# Side-chain requirements of a minibinder for FliW

A tryptophan on a helix of the flagellar assembly factor FliW, from Brevibacillus fluminis, presents its broad ring to a 91-residue minibinder. Around it, the target offers hydrophobic side chains, loops bearing aspartates and a C-terminal strand.

Target sequence: MGGGGSMLVQTPLFGEISIDREKVVTFQHGIPGFENEKQFVFLPMDDSLFTVMQSVTSSLHFIVVRPFQLFPDYDFEIPTSFVNQLEIKEPDEVVIYNIVVLHDDWKKSTVNMQAPIVINSRNGKGLQIVLNQYKIKQPLFPQSVQVKNG

Starting binder sequence: NDDDRELYGLYLYKVRDEDRGRDILFAVVVYPYRDDDGVERYDVDVVFFGDDLDVDVDIETYREGNWVVIIVRLTVNGQSFTFRIRFYLPQ

Folding the sequences together gives this model.
Amino acid sequence: MGGGGSMLVQTPLFGEISIDREKVVTFQHGIPGFENEKQFVFLPMDDSLFTVMQSVTSSLHFIVVRPFQLFPDYDFEIPTSFVNQLEIKEPDEVVIYNIVVLHDDWKKSTVNMQAPIVINSRNGKGLQIVLNQYKIKQPLFPQSVQVKNG
Amino acid sequence: NDDDRELYGLYLYKVRDEDRGRDILFAVVVYPYRDDDGVERYDVDVVFFGDDLDVDVDIETYREGNWVVIIVRLTVNGQSFTFRIRFYLPQ
């Protein structure tokens, strides 16, 4: 294993890609419902607000967002036990994502605001936590729309 | 394992409306279809969210290998934005 090397990851959305091994985020206990999936990369979608949370070992992936870009009132403190588990020492180490659940009618898609993914960007440790005060099915899109075609 | 999905892509963006001091949210949506010969094709829509929006959009698409590139040119109050998007569509 070479330090700072790359690895090939098979992705449904991007095909085979080369990623920097230092970008892998490790979830020691996996994600609830997917406890055997412990390593993910976060792949930007061309400056979109969406990011792909891609398993490095399987085809499993999630669409995620930075929630504060869409929901400015979203506010929580990370419980001390999780701060310690993630080894967070400074606030600027914290990256937050929330999973988007796509609906067949894409306008009805939701964001799971109850279960943010918390990442320590300094050490690559991640954890999904539960905040019972928030919705599991927060609507992603406002109701009013204007459609433009080029 | 995308067999149940009806979209080739869904992308969400923000741009700033400086005159009104607010952000404008828009989505780029890529719809699949098969033509009469059974060849996979796509359509692209740009969808703006909110009321009373005065924007112009120009969409250009082309292929680069296994990728389709979408160029979205947006004008808001005389200020221009360009977004380059690509989605994977192997031949």
């Amino acid at each position: 294993m070479g330090g700072g090397g790359s690895m090939l990851v098979q992705t449904p959305l991007f095909g085979e890609i080369s990623i920097d091994r230092e970008k892998v985020v490790t979830f020691q206990h996996g994600i609830p419902g997917f406890e055997n999936e412990k390593q993910f990369v976060f792949l930007p979608m061309d400056d979109s607000l969406f990011t792909v949370m891609q398993s490095v070992t399987s085809s499993l992936h999630f669409i995620v967002v930075r929630p504060f870009q869409l929901f400015p009132d979203y506010d929580f403190e990370i419980p001390t036990s999780f701060v310690n588990q993630l080894e967070i020492k400074e606030p600027d180490e914290v990256v937050i994502y929330n999973i988007v659940v796509l609906h067949d009618d894409w306008k009805k898609s939701t964001v799971n605001m109850q279960a943010p993914i918390v990442i320590n960007s300094r050490n690559g440790k991640g954890l999904q936590i539960v905040l019972n005060q928030y919705k599991i099915k927060q609507p992603l899109f406002p109701q009013s729309v204007q459609v433009k075609n080029g | 394992n995308d067999d149940d999905r009806e979209l080739y892509g869904l992308y969400l963006y923000k741009v700033r409306d400086e005159d009104r001091g607010r952000d404008i949210l828009f989505a780029v949506v890529v719809y699949p279809y098969r033509d009469d010969d059974g060849v996979e094709r796509y359509d692209v829509d740009v969808v703006f969210f909110g009321d009373d929006l005065d924007v112009d959009v120009d969409i250009e698409t082309y292929r680069e290998g296994n990728w389709v590139v979408i160029i979205v040119r947006l004008t808001v109050n005389g200020q221009s934005f360009t977004f380059r998007i690509r989605f994977y569509l192997p031949q």

All structures and effects described here are predictions from models, untested by experiment. Each mutant is made from, and compared with, the working design, meaning the best design so far.

## The hydrophobic patch around Trp106

The first mutant changes binder arginine 5 to serine and leucine 10 to tryptophan. Arg5, in a loop, has no lasting target contact, while Leu10, on the first strand, rests against target Phe50 and Trp106. Predicted binding is weaker. Trp10 keeps Phe50 and reaches target Leu102, Ser109, Leu140 and Phe141, but both it and binder Leu7 lose Trp106. The ring may be too bulky to sit well here, although its effect is not separated from the serine's.

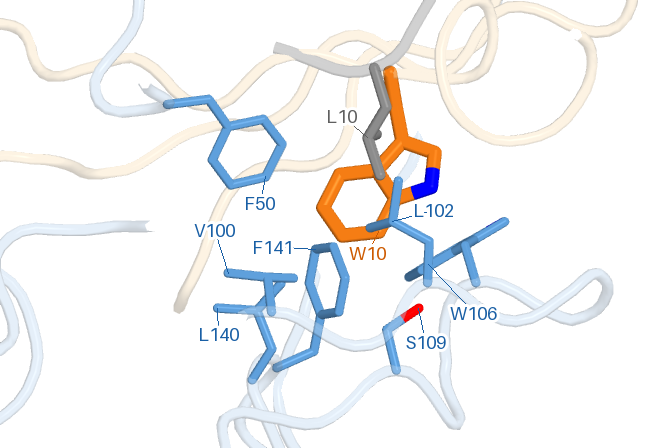
Leucine 10 to tryptophan, with the old side chain in gray, the new one in orange and target residues, including Phe50, Leu102 and Trp106, in blue. In every panel, a dashed line is a polar contact in that particular model; the description keeps to bonds found in a majority of the models.

Phenylalanine 49 to isoleucine replaces a ring on the binder's third strand that touches target Trp106, Phe141, Pro142 and Val145. This mutant is expected to be a weaker binder. Ile49 retains only Phe141 and Pro142, suggesting that the shorter, branched side chain covers the patch less well.

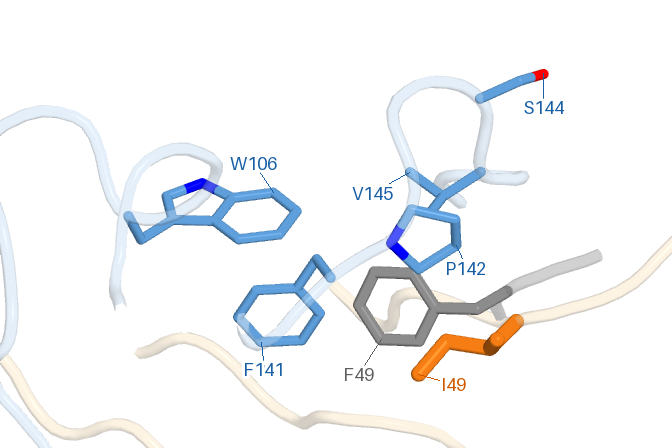
Phenylalanine 49 to isoleucine, beside target Trp106, Phe141, Pro142 and Val145.

Leucine 10 to methionine revisits the binder position lying against target Phe50 and Trp106. Predicted binding is much stronger, and this mutant becomes the working design. Met10 keeps both partners and adds target Leu102 and Phe141, while binder Leu7 gains target Asp104 and binder Ala27 gains Phe141. A flexible, unbranched chain probably fits among these hydrophobic groups better than leucine or tryptophan.

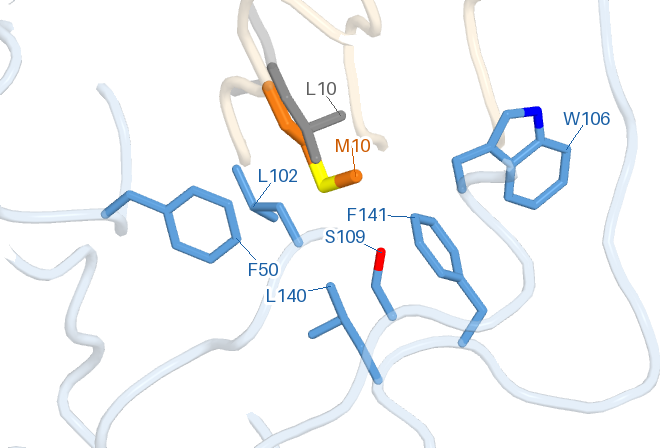
Leucine 10 to methionine, among target Phe50, Leu102, Trp106 and Phe141.

## The paired strands and the Phe14 flank

The next mutant combines valine 29 to leucine with phenylalanine 48 to histidine. Val29, on the binder's second strand, touches target Trp106, and Phe48, on the third, shares a backbone hydrogen bond with target Gln146. The result is expected to be a much weaker binder. Leu29 still meets Trp106, but His48 loses the bond and only grazes target Val147 and Lys148 as the binder shifts. Disturbed strand pairing is a plausible cause, and either mutation could be responsible.

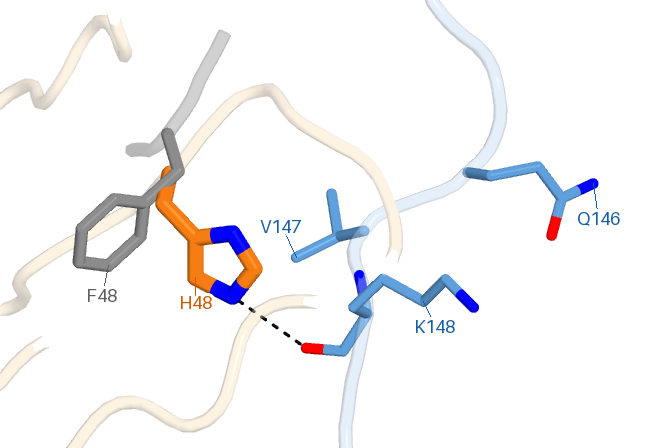
Phenylalanine 48 to histidine, near target Gln146, Val147 and Lys148.

Tryptophan 67 to phenylalanine and tyrosine 88 to phenylalanine together alter the binder's fifth and sixth strands. Trp67 contacts target Phe14, and Tyr88 lies across target Leu13, Phe14 and Gly15. Predicted binding is far weaker. Phe67 scarcely reaches Phe14, and Phe88 loses Leu13. The smaller rings probably cover this flank less fully, though their separate contributions are unknown.

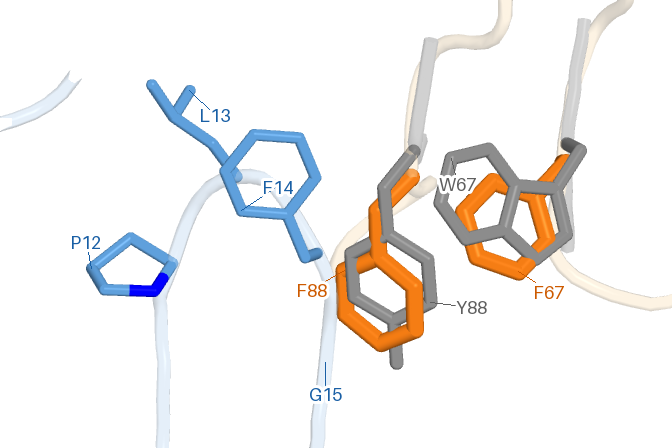
Tryptophan 67 to phenylalanine and tyrosine 88 to phenylalanine, with target Leu13, Phe14 and Gly15.

Valine 47 to glutamine changes a residue on the binder's third strand that nestles among target Trp106, Phe141, Val145 and Val147. A much weaker binder is expected. Gln47 keeps only Trp106, and the binder moves on the target. A polar amide is probably ill suited to surroundings that offer it few hydrogen-bond partners.

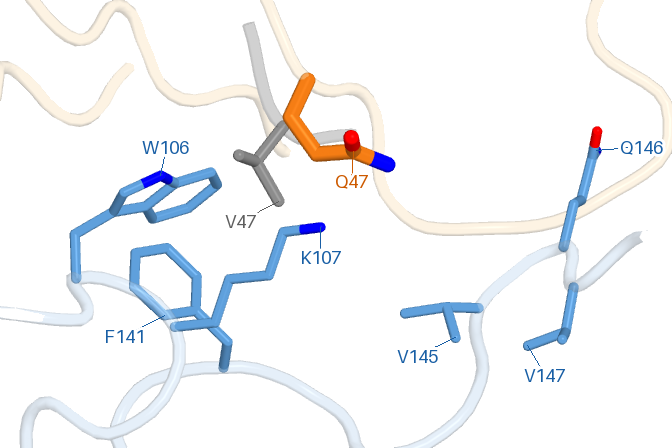
Valine 47 to glutamine, among target Trp106, Phe141, Val145 and Val147.

Another mutant pairs phenylalanine 48 to glutamine with tryptophan 67 to leucine. Binder Phe48 bonds to the backbone of target Gln146, while Trp67 leans on target Phe14. Here predicted binding is much weaker. Gln48 preserves the bond and also lies against Gln146, but Leu67 has no stable target contact, and binder Gly50 loses its own backbone bond to Gln146. Both mutants that shrink Trp67 loosen contact with Phe14, which suggests a role for the large ring, although neither isolates it.

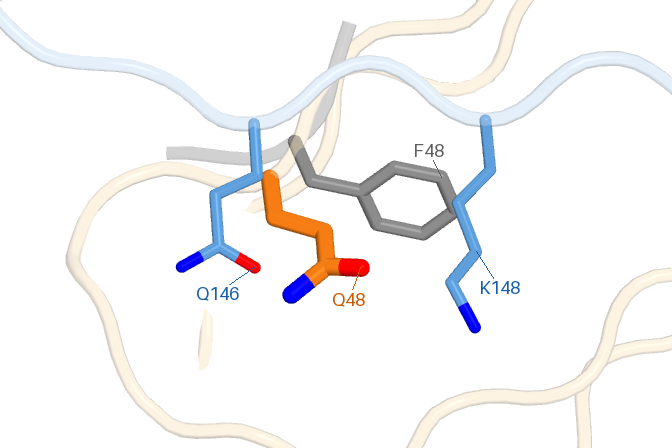
Phenylalanine 48 to glutamine, beside target Gln146 and Lys148.

## The loops bearing Asp47 and Asp104

Tyrosine 13 to glutamate replaces a ring on the binder's first strand that rests on target Asp47 and Ser48. The mutant is expected to be a far weaker binder. Glu13 keeps both contacts and even adds a hydrogen bond to the Ser48 backbone. Repulsion between its negative charge and that of Asp47 probably outweighs this gain.

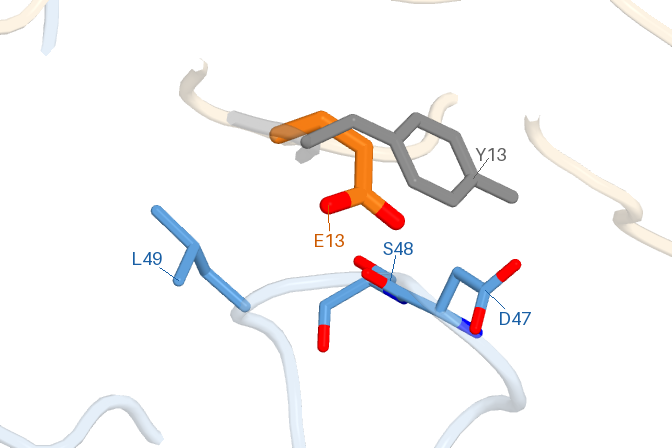
Tyrosine 13 to glutamate, next to target Asp47, Ser48 and Leu49.

Leucine 7 to valine is then combined with tyrosine 13 to glutamate. In the working design, loop residue Leu7 touches target Leu102, His103 and Asp104, bonding to the last through its backbone, while Tyr13 meets target Asp47 and Ser48. Predicted binding is again much weaker. Val7 contacts target Trp106 instead, and Glu13 only brushes the Asp47 loop. Because the glutamate is very costly alone, the valine's share is unclear.

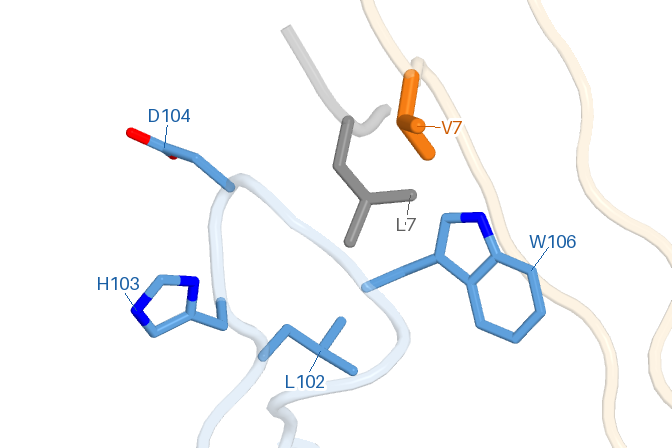
Leucine 7 to valine, with target Leu102, His103, Asp104 and Trp106.

Glutamate 6 to arginine and phenylalanine 83 to arginine are introduced together. Glu6, in a binder loop, makes marginal contact with target Asp104, and Phe83, on the sixth strand, has no consistent target partner. This mutant is expected to be a stronger binder and becomes the working design, retaining Met10. Arg6 forms a salt bridge with Asp104, and Arg83 forms one with target Asp47. Complementary charge probably explains the gain, but neither arginine can be credited alone.

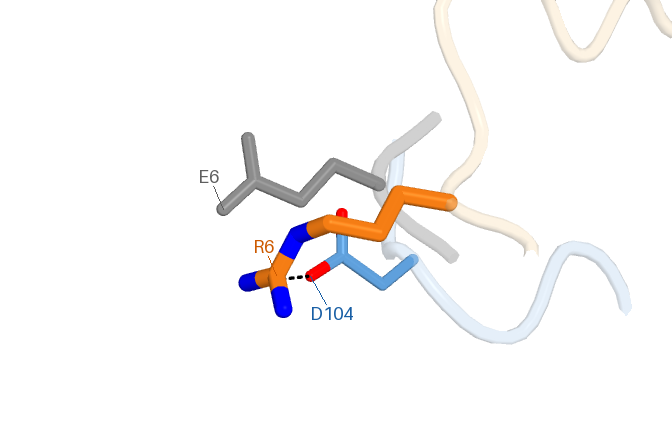
Glutamate 6 to arginine, beside target Asp104.

## The binder's first and third strands

Tyrosine 11 to serine and leucine 12 to phenylalanine change neighbors on the first strand. Tyr11 covers target Met45 and Ser48. Leu12 touches target Leu49, Phe50 and Leu70, and its backbone bonds to Ser48 and Leu49. With both mutations, predicted binding is much weaker. Phe12 keeps those interactions and adds target Leu140 and Phe141, but binder Ala27 and Val47 lose Phe141, and Ser11 hardly reaches the target. Lost cover at position 11, crowding at position 12 or both may be responsible.

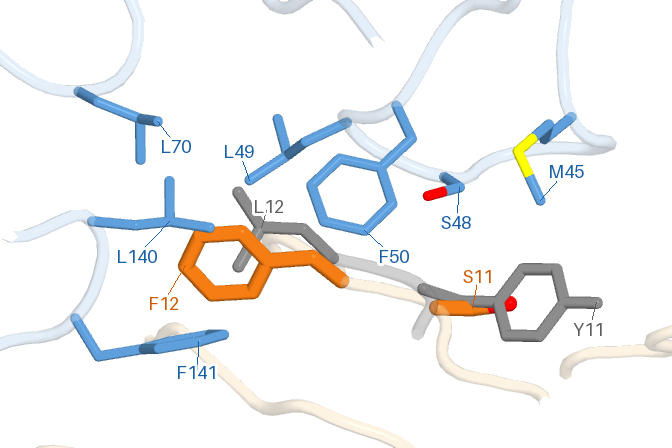
Tyrosine 11 to serine and leucine 12 to phenylalanine, with target Met45, Ser48, Leu49, Phe50 and Phe141.

Valine 46 to arginine alters a third-strand residue whose backbone pairs with target Lys148. The expected result is a much weaker binder. Arg46 loses that pairing and only skims target Val147, Lys148 and Asn149, while binder Gly50 loses its backbone bonds to target Ser144 and Gln146. Valine's preference for an extended backbone may help keep the strands aligned.

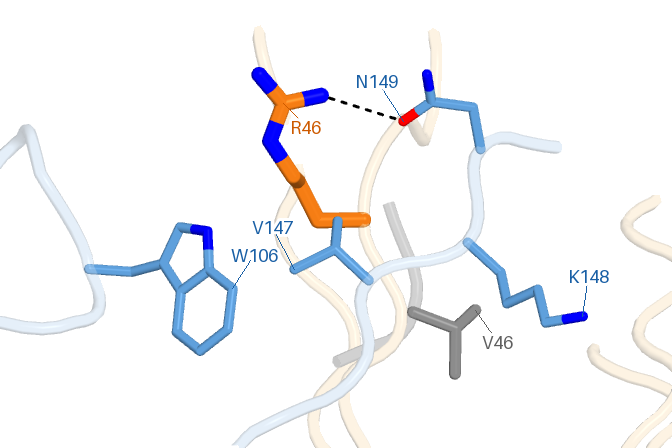
Valine 46 to arginine, with the old binder overlaid on the new pose near target Val147, Lys148 and Asn149.

Valine 46 to tyrosine places an uncharged ring at the same position opposite target Lys148. Predicted binding is far weaker here too. Tyr46 settles against target Gly150, and the same backbone bonds disappear. Since both replacements disrupt the pairing, loss of valine's compact, beta-branched shape is a likelier explanation than charge.

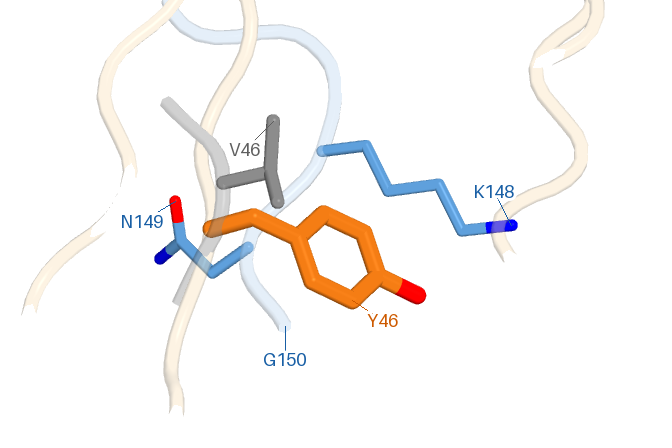
Valine 46 to tyrosine, near target Lys148, Asn149 and Gly150.

Methionine 10 to leucine is paired with tyrosine 88 to phenylalanine. Binder Met10 touches target Phe50, Leu102, Trp106 and Phe141, and Tyr88 spans target Leu13 to Gly15. This mutant is expected to be a weaker binder. Leu10 lacks the Leu102 contact, whereas Phe88 keeps the tyrosine's partners. The result fits methionine's earlier advantage, though the missing hydroxyl at position 88 may also contribute.

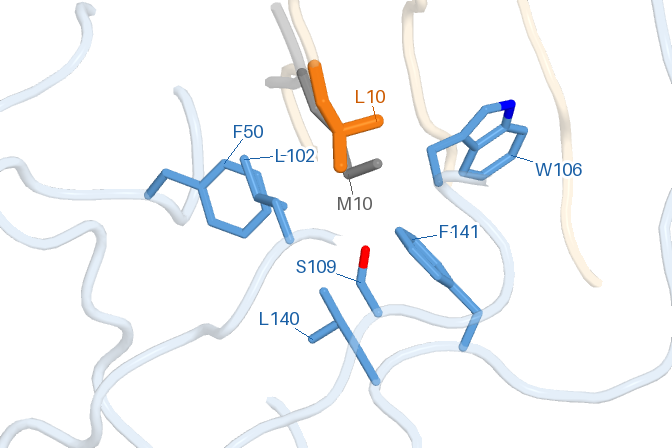
Methionine 10 to leucine, among target Phe50, Leu102, Trp106 and Phe141.

Tyrosine 11 to histidine exchanges the binder ring lying on target Met45 and Ser48. Predicted binding is essentially unchanged, and the working design keeps its tyrosine. His11 holds both contacts, suggesting that a smaller ring can supply cover that serine cannot.

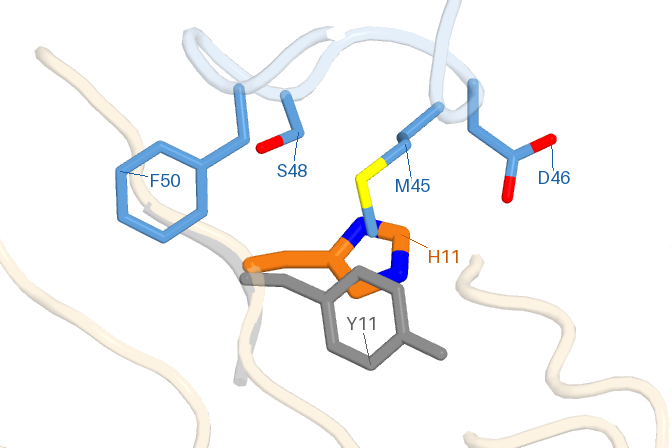
Tyrosine 11 to histidine, beside target Met45 and Ser48.

## The interface as a whole

The best design carries glutamate 6 to arginine, leucine 10 to methionine and phenylalanine 83 to arginine. It is expected to be a much stronger binder than the starting design, and its interface is modelled with confidence.

Final binder sequence: NDDDRRLYGMYLYKVRDEDRGRDILFAVVVYPYRDDDGVERYDVDVVFFGDDLDVDVDIETYREGNWVVIIVRLTVNGQSFTRRIRFYLPQ

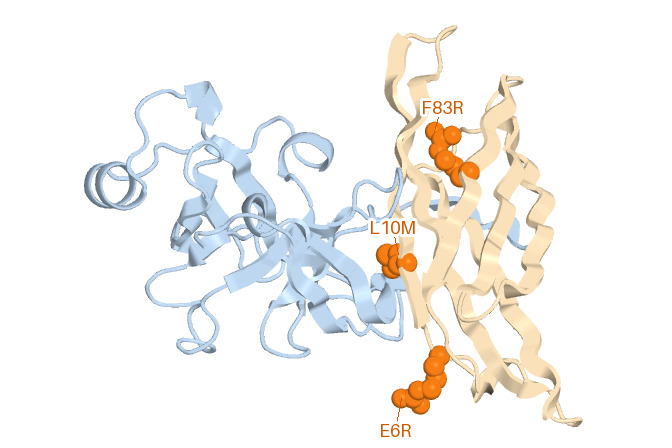
The final complex, with the target in pale blue, the binder in pale orange and the side chains that differ from the start as orange spheres.

The predictions favor a closely fitted hydrophobic center against the target's Trp106 and Phe141 patch, with flexible methionine at binder position 10, valine at 47 and phenylalanine at 49. They also favor intact backbone pairing with the target's C-terminal strand through binder positions 46, 48 and 50, with a compact valine at 46. At the edges, the preferred arrangement has arginines at 6 and 83, tested only together, facing target Asp104 and Asp47, along with tyrosine at 13 and either tyrosine or histidine at 11. Keeping binder Leu12, Phe48, Trp67 and Tyr88 appears prudent, although that evidence comes from paired mutations. The predictions argue against negative charge beside target Asp47, a polar group or excess bulk in the hydrophobic center, large side chains at binder position 46 and reduced cover over target Phe14.